# Minibinder mutations against a Streptomyces multicopper oxidase

The target was multicopper oxidase mco from Streptomyces sp. ADI95-16, possibly a single domain of it.

Target sequence: MTRQSKDASTVPAQLRALPALPEATNVRDMKLSFSPSGEEFAINDKTFDPNRIDTQIKEGTTEIWRITNADPAETPFGPVNHTFHMHLVPFRVLDRDGKPPLPGENGLKDTVLVRPGETVRVQATFSGYRGRYMYHCHLQEHSDIGMMAQMEIV

Starting binder sequence: QSMRELRRAIERYSERVLRWIDENGGPSHEEIRRRIREIAEEYPARDALPQLKRGMLVVVMRHLAQ

In silico complex, binder last:
């Protein structure tokens, strides 16, 4: 689309490129699965504990999170999808199993689908925020039974 | 244990949990998980127990979300 105005302030938002994220300085793995007991859902084999900080992040840093749905697709009860959601801090989807993001996954997101056996890499900059925030599966029944964790930006 | 046998057990044992939920007036998620564990422990194939519990959890929680 070509703008006919000389005033740059009239450029539609969808024509602006998203700002480049700073280069990542840390990589973290986030495994989504049933807990080891099979009685709950978990992130990195831990269920939600409101008194525990699961991830501590230095304010101002950019990180890549490798989010894996570690349960198999072939089960007696069918595949279990997850949707990874991060409070407050937007992220970009970098790839899905080394392939380009799915249609609709471009731009800044707060949630991404992770199918059984998939690893999705996301990149986020933790600038301008301090304090405790959540990340969790966005399927409410999964977060309600353990797939939720706390991060602290310090 | 065949996948078909385990699927049938998941369905049958989950139905027992769902009846218990109805009888007990909406128990907490922790109480539901405890009941799942108790019922699953009746299953004779001990090596199938983890998959049975996982399947029961999925079936019960999907039903409650409806």
């Amino acid at each position: 689309m070509t703008r006919q105005s000389k005033d740059a302030s009239t450029v539609p938002a969808q024509l602006r490129a998203l700002p480049a994220l700073p280069e990542a300085t840390n990589v973290r793995d986030m495994k989504l699965s049933f807990s080891p007991s099979g009685e709950e859902f978990a992130i990195n084999d831990k269920t939600f504990d409101p008194n525990r900080i699961d991830t501590q992040i230095k304010e101002g840093t950019t990180e890549i999170w490798r989010i894996t749905n570690a349960d198999p697709a072939e089960t007696p009860f069918g595949p279990v999808n997850h949707t990874f959601h991060m409070h407050l801090v937007p992220f970009r989807v970098l790839d899905r199993d080394g392939k380009p993001p799915l249609p609709g996954e471009n731009g800044l997101k707060d949630t991404v689908l992770v199918r059984p056996g998939e690893t999705v890499r996301v990149q986020a900059t933790f600038s301008g925020y301090r304090g405790r925030y959540m990340y969790h599966c966005h399927l409410q029944e999964h977060s309600d039974i353990g797939m939720m964790a706390q991060m602290e930006i310090v | 244990q065949s996948m078909r046998e385990l699927r049938r057990a998941i369905e049958r044992y989950s139905e027992r949990v769902l009846r218990w939920i109805d009888e007990n007036g909406g128990p907490s998620h922790e109480e539901i998980r405890r009941r799942i564990r108790e019922i699953a422990e009746e299953y004779p194939a001990r090596d199938a127990l983890p998959q049975l519990k996982r399947g029961m959890l999925v079936v019960v929680m999907r039903h409650l979300a409806q």

All structures and binding outcomes described here were computed rather than measured.

## Contacts along the three helices

The first step changed binder arginine 37 to serine and arginine 62 to isoleucine. Arg37, in helix 2, formed a salt bridge with target Glu39, and Arg62, in helix 3, hydrogen-bonded to the backbone of target Pro79. Computation placed the variant far below the starting design, with no reliable binding pose. Neither replacement could reproduce its arginine's interaction, though their effects were inseparable.

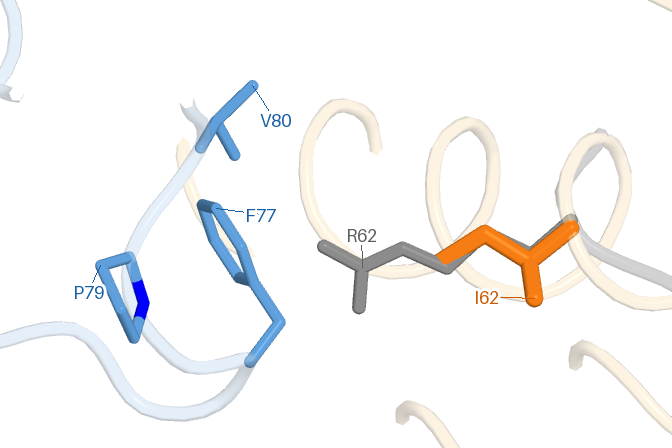
Arginine 62 to isoleucine, overlaid on the earlier pose near target Phe77, Pro79 and Val80, with the old side chain gray, the new one orange and target residues blue. Here and below, any dashes link polar atoms that lie close in one sampled model; the text goes by what most predictions agree on, which may be fewer bonds.

The next step changed arginine 7 to valine and arginine 62 to methionine, in helices 1 and 3. The former rested on target Pro76, and the latter bonded to Pro79. The pair was likely a large setback. No dependable complex emerged, perhaps because both substitutions removed hydrogen-bond donors.

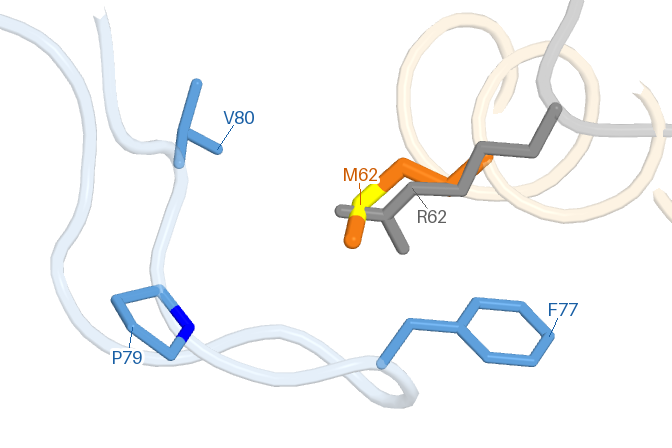
Arginine 62 to methionine beside target Phe77, Pro79 and Val80.

Lysine 53 to tyrosine replaced a helix 3 residue that was salt-bridged to target Glu39. The prediction was that binding went down. The pose was uncertain, and a neutral ring was presumably a poor substitute for a positive charge beside this glutamate.

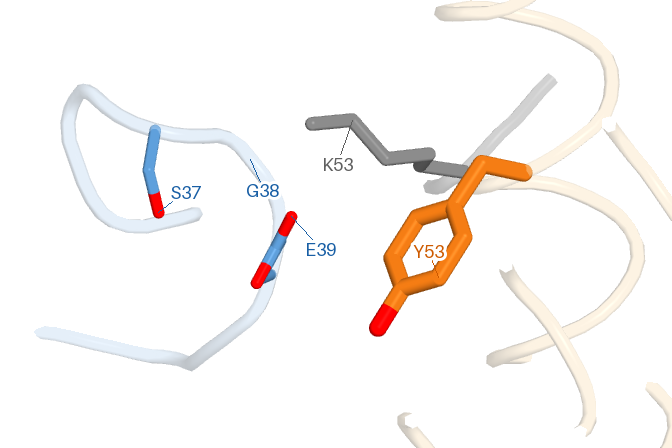
Lysine 53 to tyrosine beside target Ser37, Gly38 and Glu39.

Valine 58 to tryptophan altered helix 3 where it lay against target Phe34 and Phe77. The predicted consequence for complex formation was a loss. No convincing pose was found, possibly because the indole was too bulky for the site.

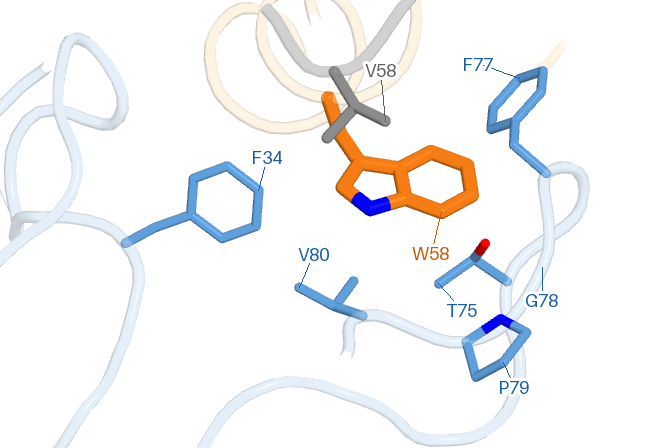
Valine 58 to tryptophan near target Phe34, Phe77 and Val80.

Leucine 6 to methionine and arginine 7 to methionine changed helix 1 neighbours that both touched target Pro76. Expected binding fell. The model gave no trustworthy arrangement, so the contacts offered no explanation.

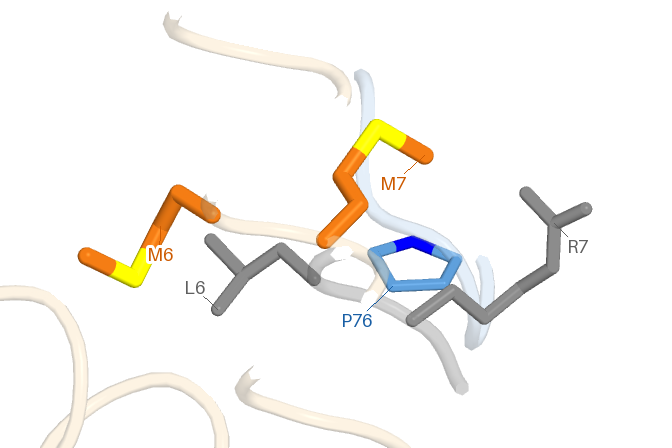
Leucine 6 to methionine and arginine 7 to methionine beside target Pro76.

Arginine 33 to glutamate, in helix 2, came with arginine 54 to aspartate, in helix 3. Arg33 had contacted target Glu40, and Arg54 target Phe34, Gly38 and Phe77. Predicted binding seemed far weaker than for the best design so far, still the starting sequence. No pose was well defined, and the new negative charges may have been repelled by target Glu39 and Glu40.

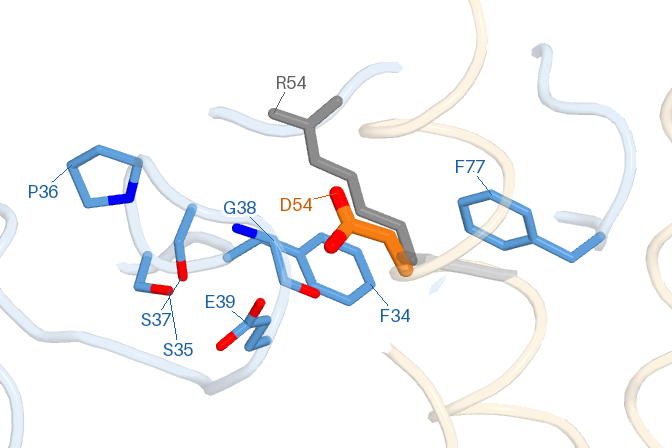
Arginine 54 to aspartate, overlaid on the earlier pose near target Phe34, Gly38, Glu39 and Phe77.

## Around the target's Phe77 loop

Glycine 55 to tryptophan added a side chain to helix 3 where the binder only grazed target Phe77. Computation ranked it far above the best design so far, and it was carried forward. Trp55 lay against target Phe34, Thr75, Pro76, Phe77 and Val80, probably filling a largely nonpolar space that glycine had left empty. The binder shifted, and its Arg7 gained contact with Phe77 and a hydrogen bond to the Pro76 backbone. Binder His29 left target Asp144 and Ile145, and the bridge from Arg37 to Glu39 opened.

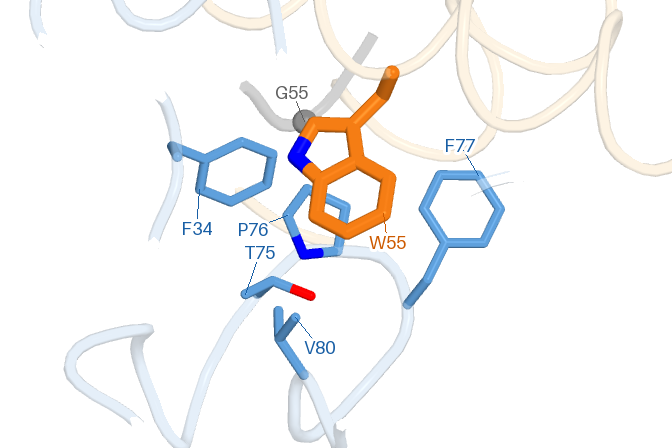
Glycine 55 to tryptophan among target Phe34, Thr75, Pro76, Phe77 and Val80.

Arginine 7 to isoleucine replaced the residue now bonded to target Pro76 and resting on Pro76 and Phe77. It was likely a severe setback. The pose became unreliable, plausibly because isoleucine's side chain could not donate that hydrogen bond.

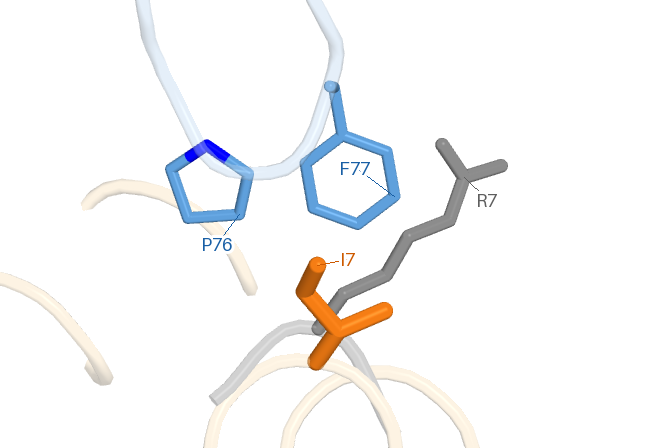
Arginine 7 to isoleucine, overlaid on the earlier pose beside target Pro76 and Phe77.

Isoleucine 10 to valine shortened a helix 1 side chain that touched target Pro76 and Phe77. The forecast was that binding went sharply down. Val10 reached only Phe77, and the binder shifted, loosening Met3 and Leu6 from the same loop while His29 and Arg37 recovered their earlier interactions. The missing methyl group apparently helped to seat helix 1.

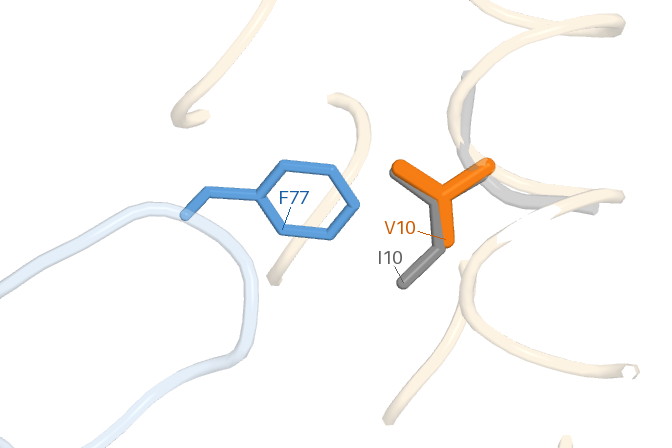
Isoleucine 10 to valine beside target Phe77, with the old binder overlaid on the new pose.

## The interface margins and helix 3

Histidine 29 to tyrosine, in helix 2, accompanied proline 50 to leucine, in helix 3. Neither original residue touched the target consistently at this stage. The computed consequence was a large loss. No credible pose resulted, and the contacts did not explain why.

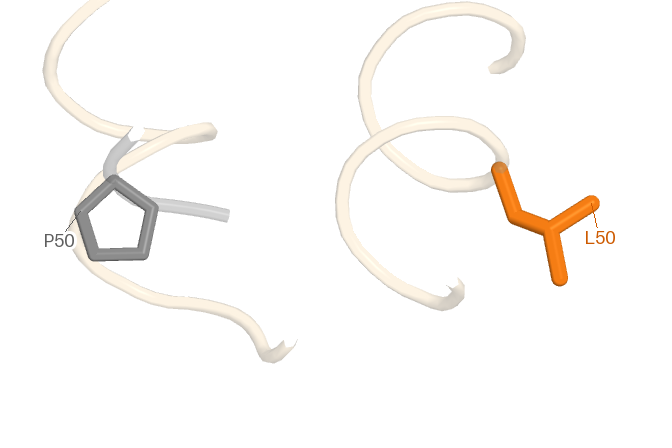
Proline 50 to leucine, overlaid on the earlier pose, with no target residue near enough to show.

Serine 14 to alanine, in helix 1, was combined with valine 58 to isoleucine. Ser14 had no stable target contact, while Val58 now touched target Phe41 and Ile145. Predicted binding rose, and both mutations were retained. Ile58 met target Phe34 and Phe41, Ala14 made no lasting contact, and Trp55 lost Phe34 and Pro76. A modestly larger aliphatic group may have fitted better, or alanine may have steadied its helix.

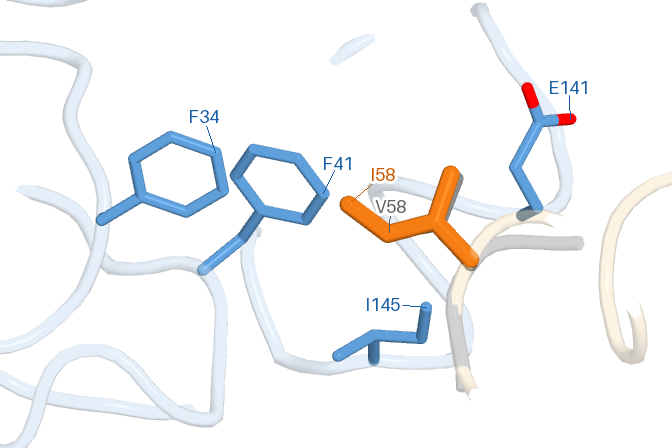
Valine 58 to isoleucine among target Phe34, Phe41, Glu141 and Ile145.

Glutamine 51 to methionine and arginine 54 to isoleucine both lay in helix 3. Gln51 only brushed target Pro76, while Arg54 contacted target Phe34 and Gly38 and hydrogen-bonded to the Gly38 backbone. The pair was expected to bind more strongly than the best design so far, and was kept. Met51 settled on target Thr75 and Pro76. Ile54 touched target Phe34, Gly38, Glu40 and Phe41, bonding to Gly38 through its own backbone. Binder Arg37 regained its Glu39 bridge, and Arg33 exchanged a Glu40 bridge for bonds to the backbones of target Glu39 and Ile145. Better nonpolar packing probably contributed, although neither mutation was tested alone.

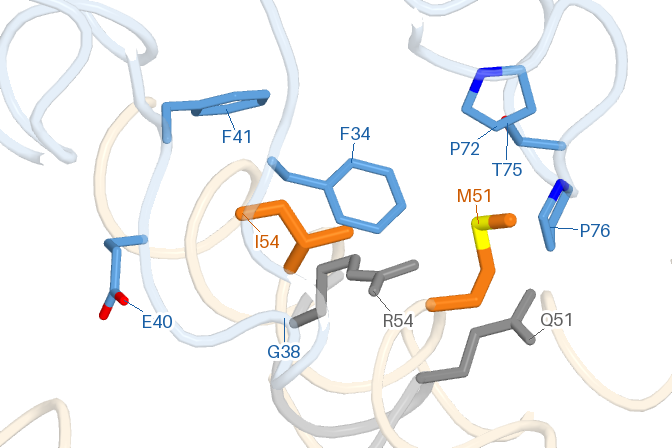
Glutamine 51 to methionine and arginine 54 to isoleucine near target Phe34, Gly38, Phe41, Thr75 and Pro76.

Leucine 6 to isoleucine, at the contact with target Pro76, was paired with isoleucine 54 to methionine, at the site just described. Computation placed the variant below the best design so far. Ile6 kept Pro76, but Met54 lost Glu40 and Phe41, and binder Pro50 left target Pro36. Branched isoleucine may have filled position 54 better, though the change at position 6 could also have mattered.

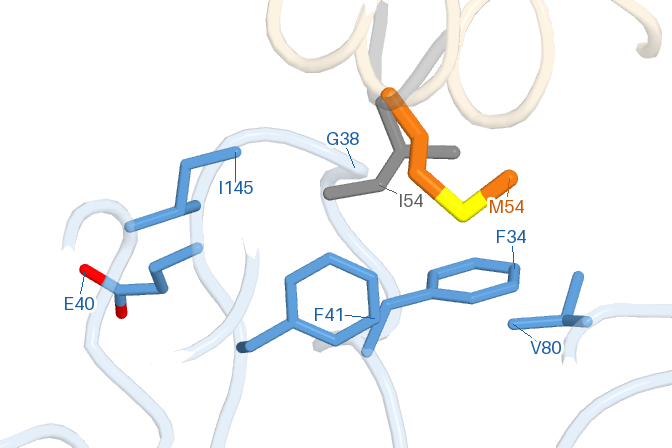
Isoleucine 54 to methionine near target Phe34, Gly38, Glu40 and Phe41.

## Helix 1 and the aromatic patches

Arginine 7 to tyrosine changed the residue that bonded to target Pro76 and lay on Pro76 and Phe77. It was likely a major setback. Tyr7 preserved the packing but not the hydrogen bond, and binder Glu11 lost Phe77, suggesting that packing alone was insufficient here.

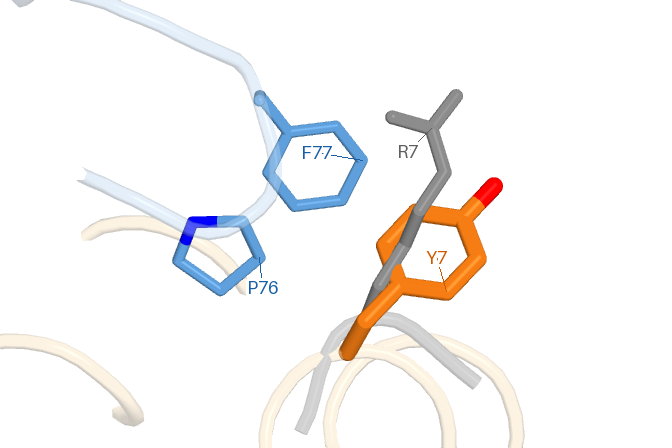
Arginine 7 to tyrosine beside target Pro76 and Phe77.

Methionine 3 to arginine altered the start of helix 1, which touched target Thr75 and Pro76. The prediction was essentially flat binding, and the mutation was not adopted. Arg3 retained those contacts and added a salt bridge to target Glu74, whose benefit was perhaps offset by the cost of displacing water.

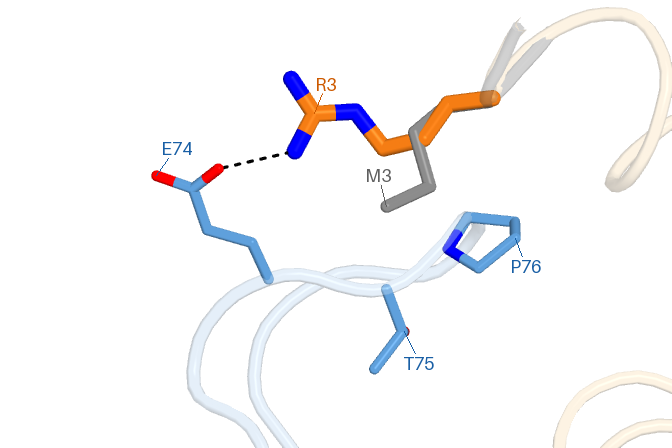
Methionine 3 to arginine beside target Glu74, Thr75 and Pro76.

Arginine 7 to phenylalanine was combined with isoleucine 58 to tyrosine. Arg7 held the target's Pro76 and Phe77, while Ile58 by now rested only on target Phe41. The modelled consequence was a heavy loss, without a dependable pose. A missing hydrogen bond, crowding at position 58, or both could have been responsible.

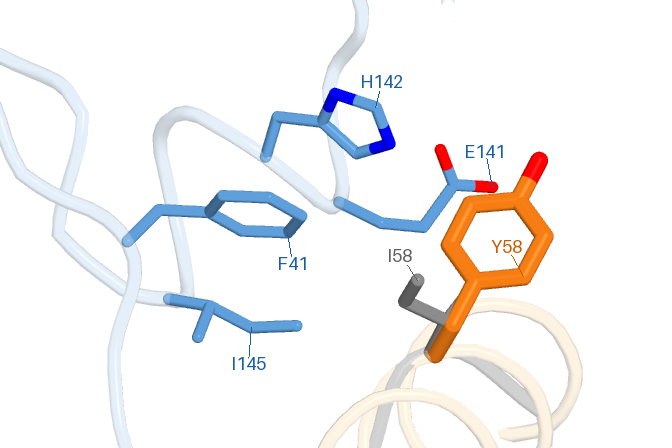
Isoleucine 58 to tyrosine, overlaid on the earlier pose near target Phe41, Glu141, His142 and Ile145.

## The interface as a whole

The best design carried Ala14, Met51, Ile54, Trp55 and Ile58. It was predicted to bind far better than the starting design, with a confidently modelled interface.

Final binder sequence: QSMRELRRAIERYAERVLRWIDENGGPSHEEIRRRIREIAEEYPARDALPMLKIWMLIVVMRHLAQ

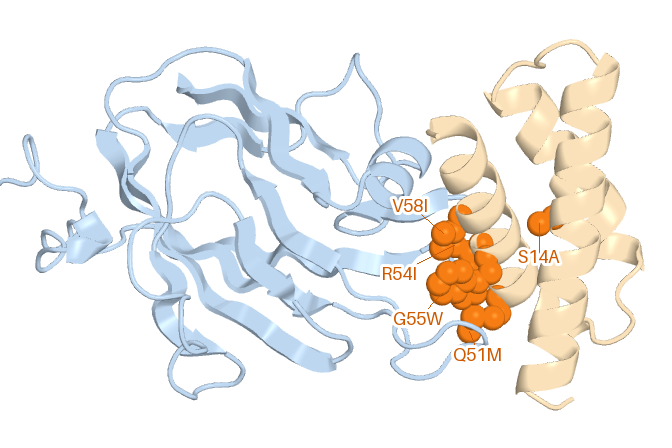
The final complex, with the target pale blue, the binder pale orange and side chains differing from the start as orange spheres.

The predictions favored a largely nonpolar face on binder helix 3. Tryptophan at position 55, against target Thr75 and Phe77, gave the clearest gain. Methionine at 51 on Thr75 and Pro76, isoleucine at 54 on Phe34 and Phe41, and isoleucine at 58 on Phe41 were each supported only in combination. Binder Leu57 and Met61 covered target Ile145 but were never varied.

On helix 1, the models favored arginine at 7, bonded to the target's Pro76 backbone, and isoleucine at 10, on Pro76 and Phe77. Position 3 tolerated methionine or arginine. Around this core they favored positive side chains: binder Lys53 and Arg37 at target Glu39, Arg62 at target Glu141, and Arg33 at the target backbone, although only Lys53 was tested alone.

The predictions argued against replacing Arg7 with an aliphatic or aromatic residue, shortening Ile10, placing large rings at position 58, and removing or reversing positive charge near the target's Glu39 and Glu40.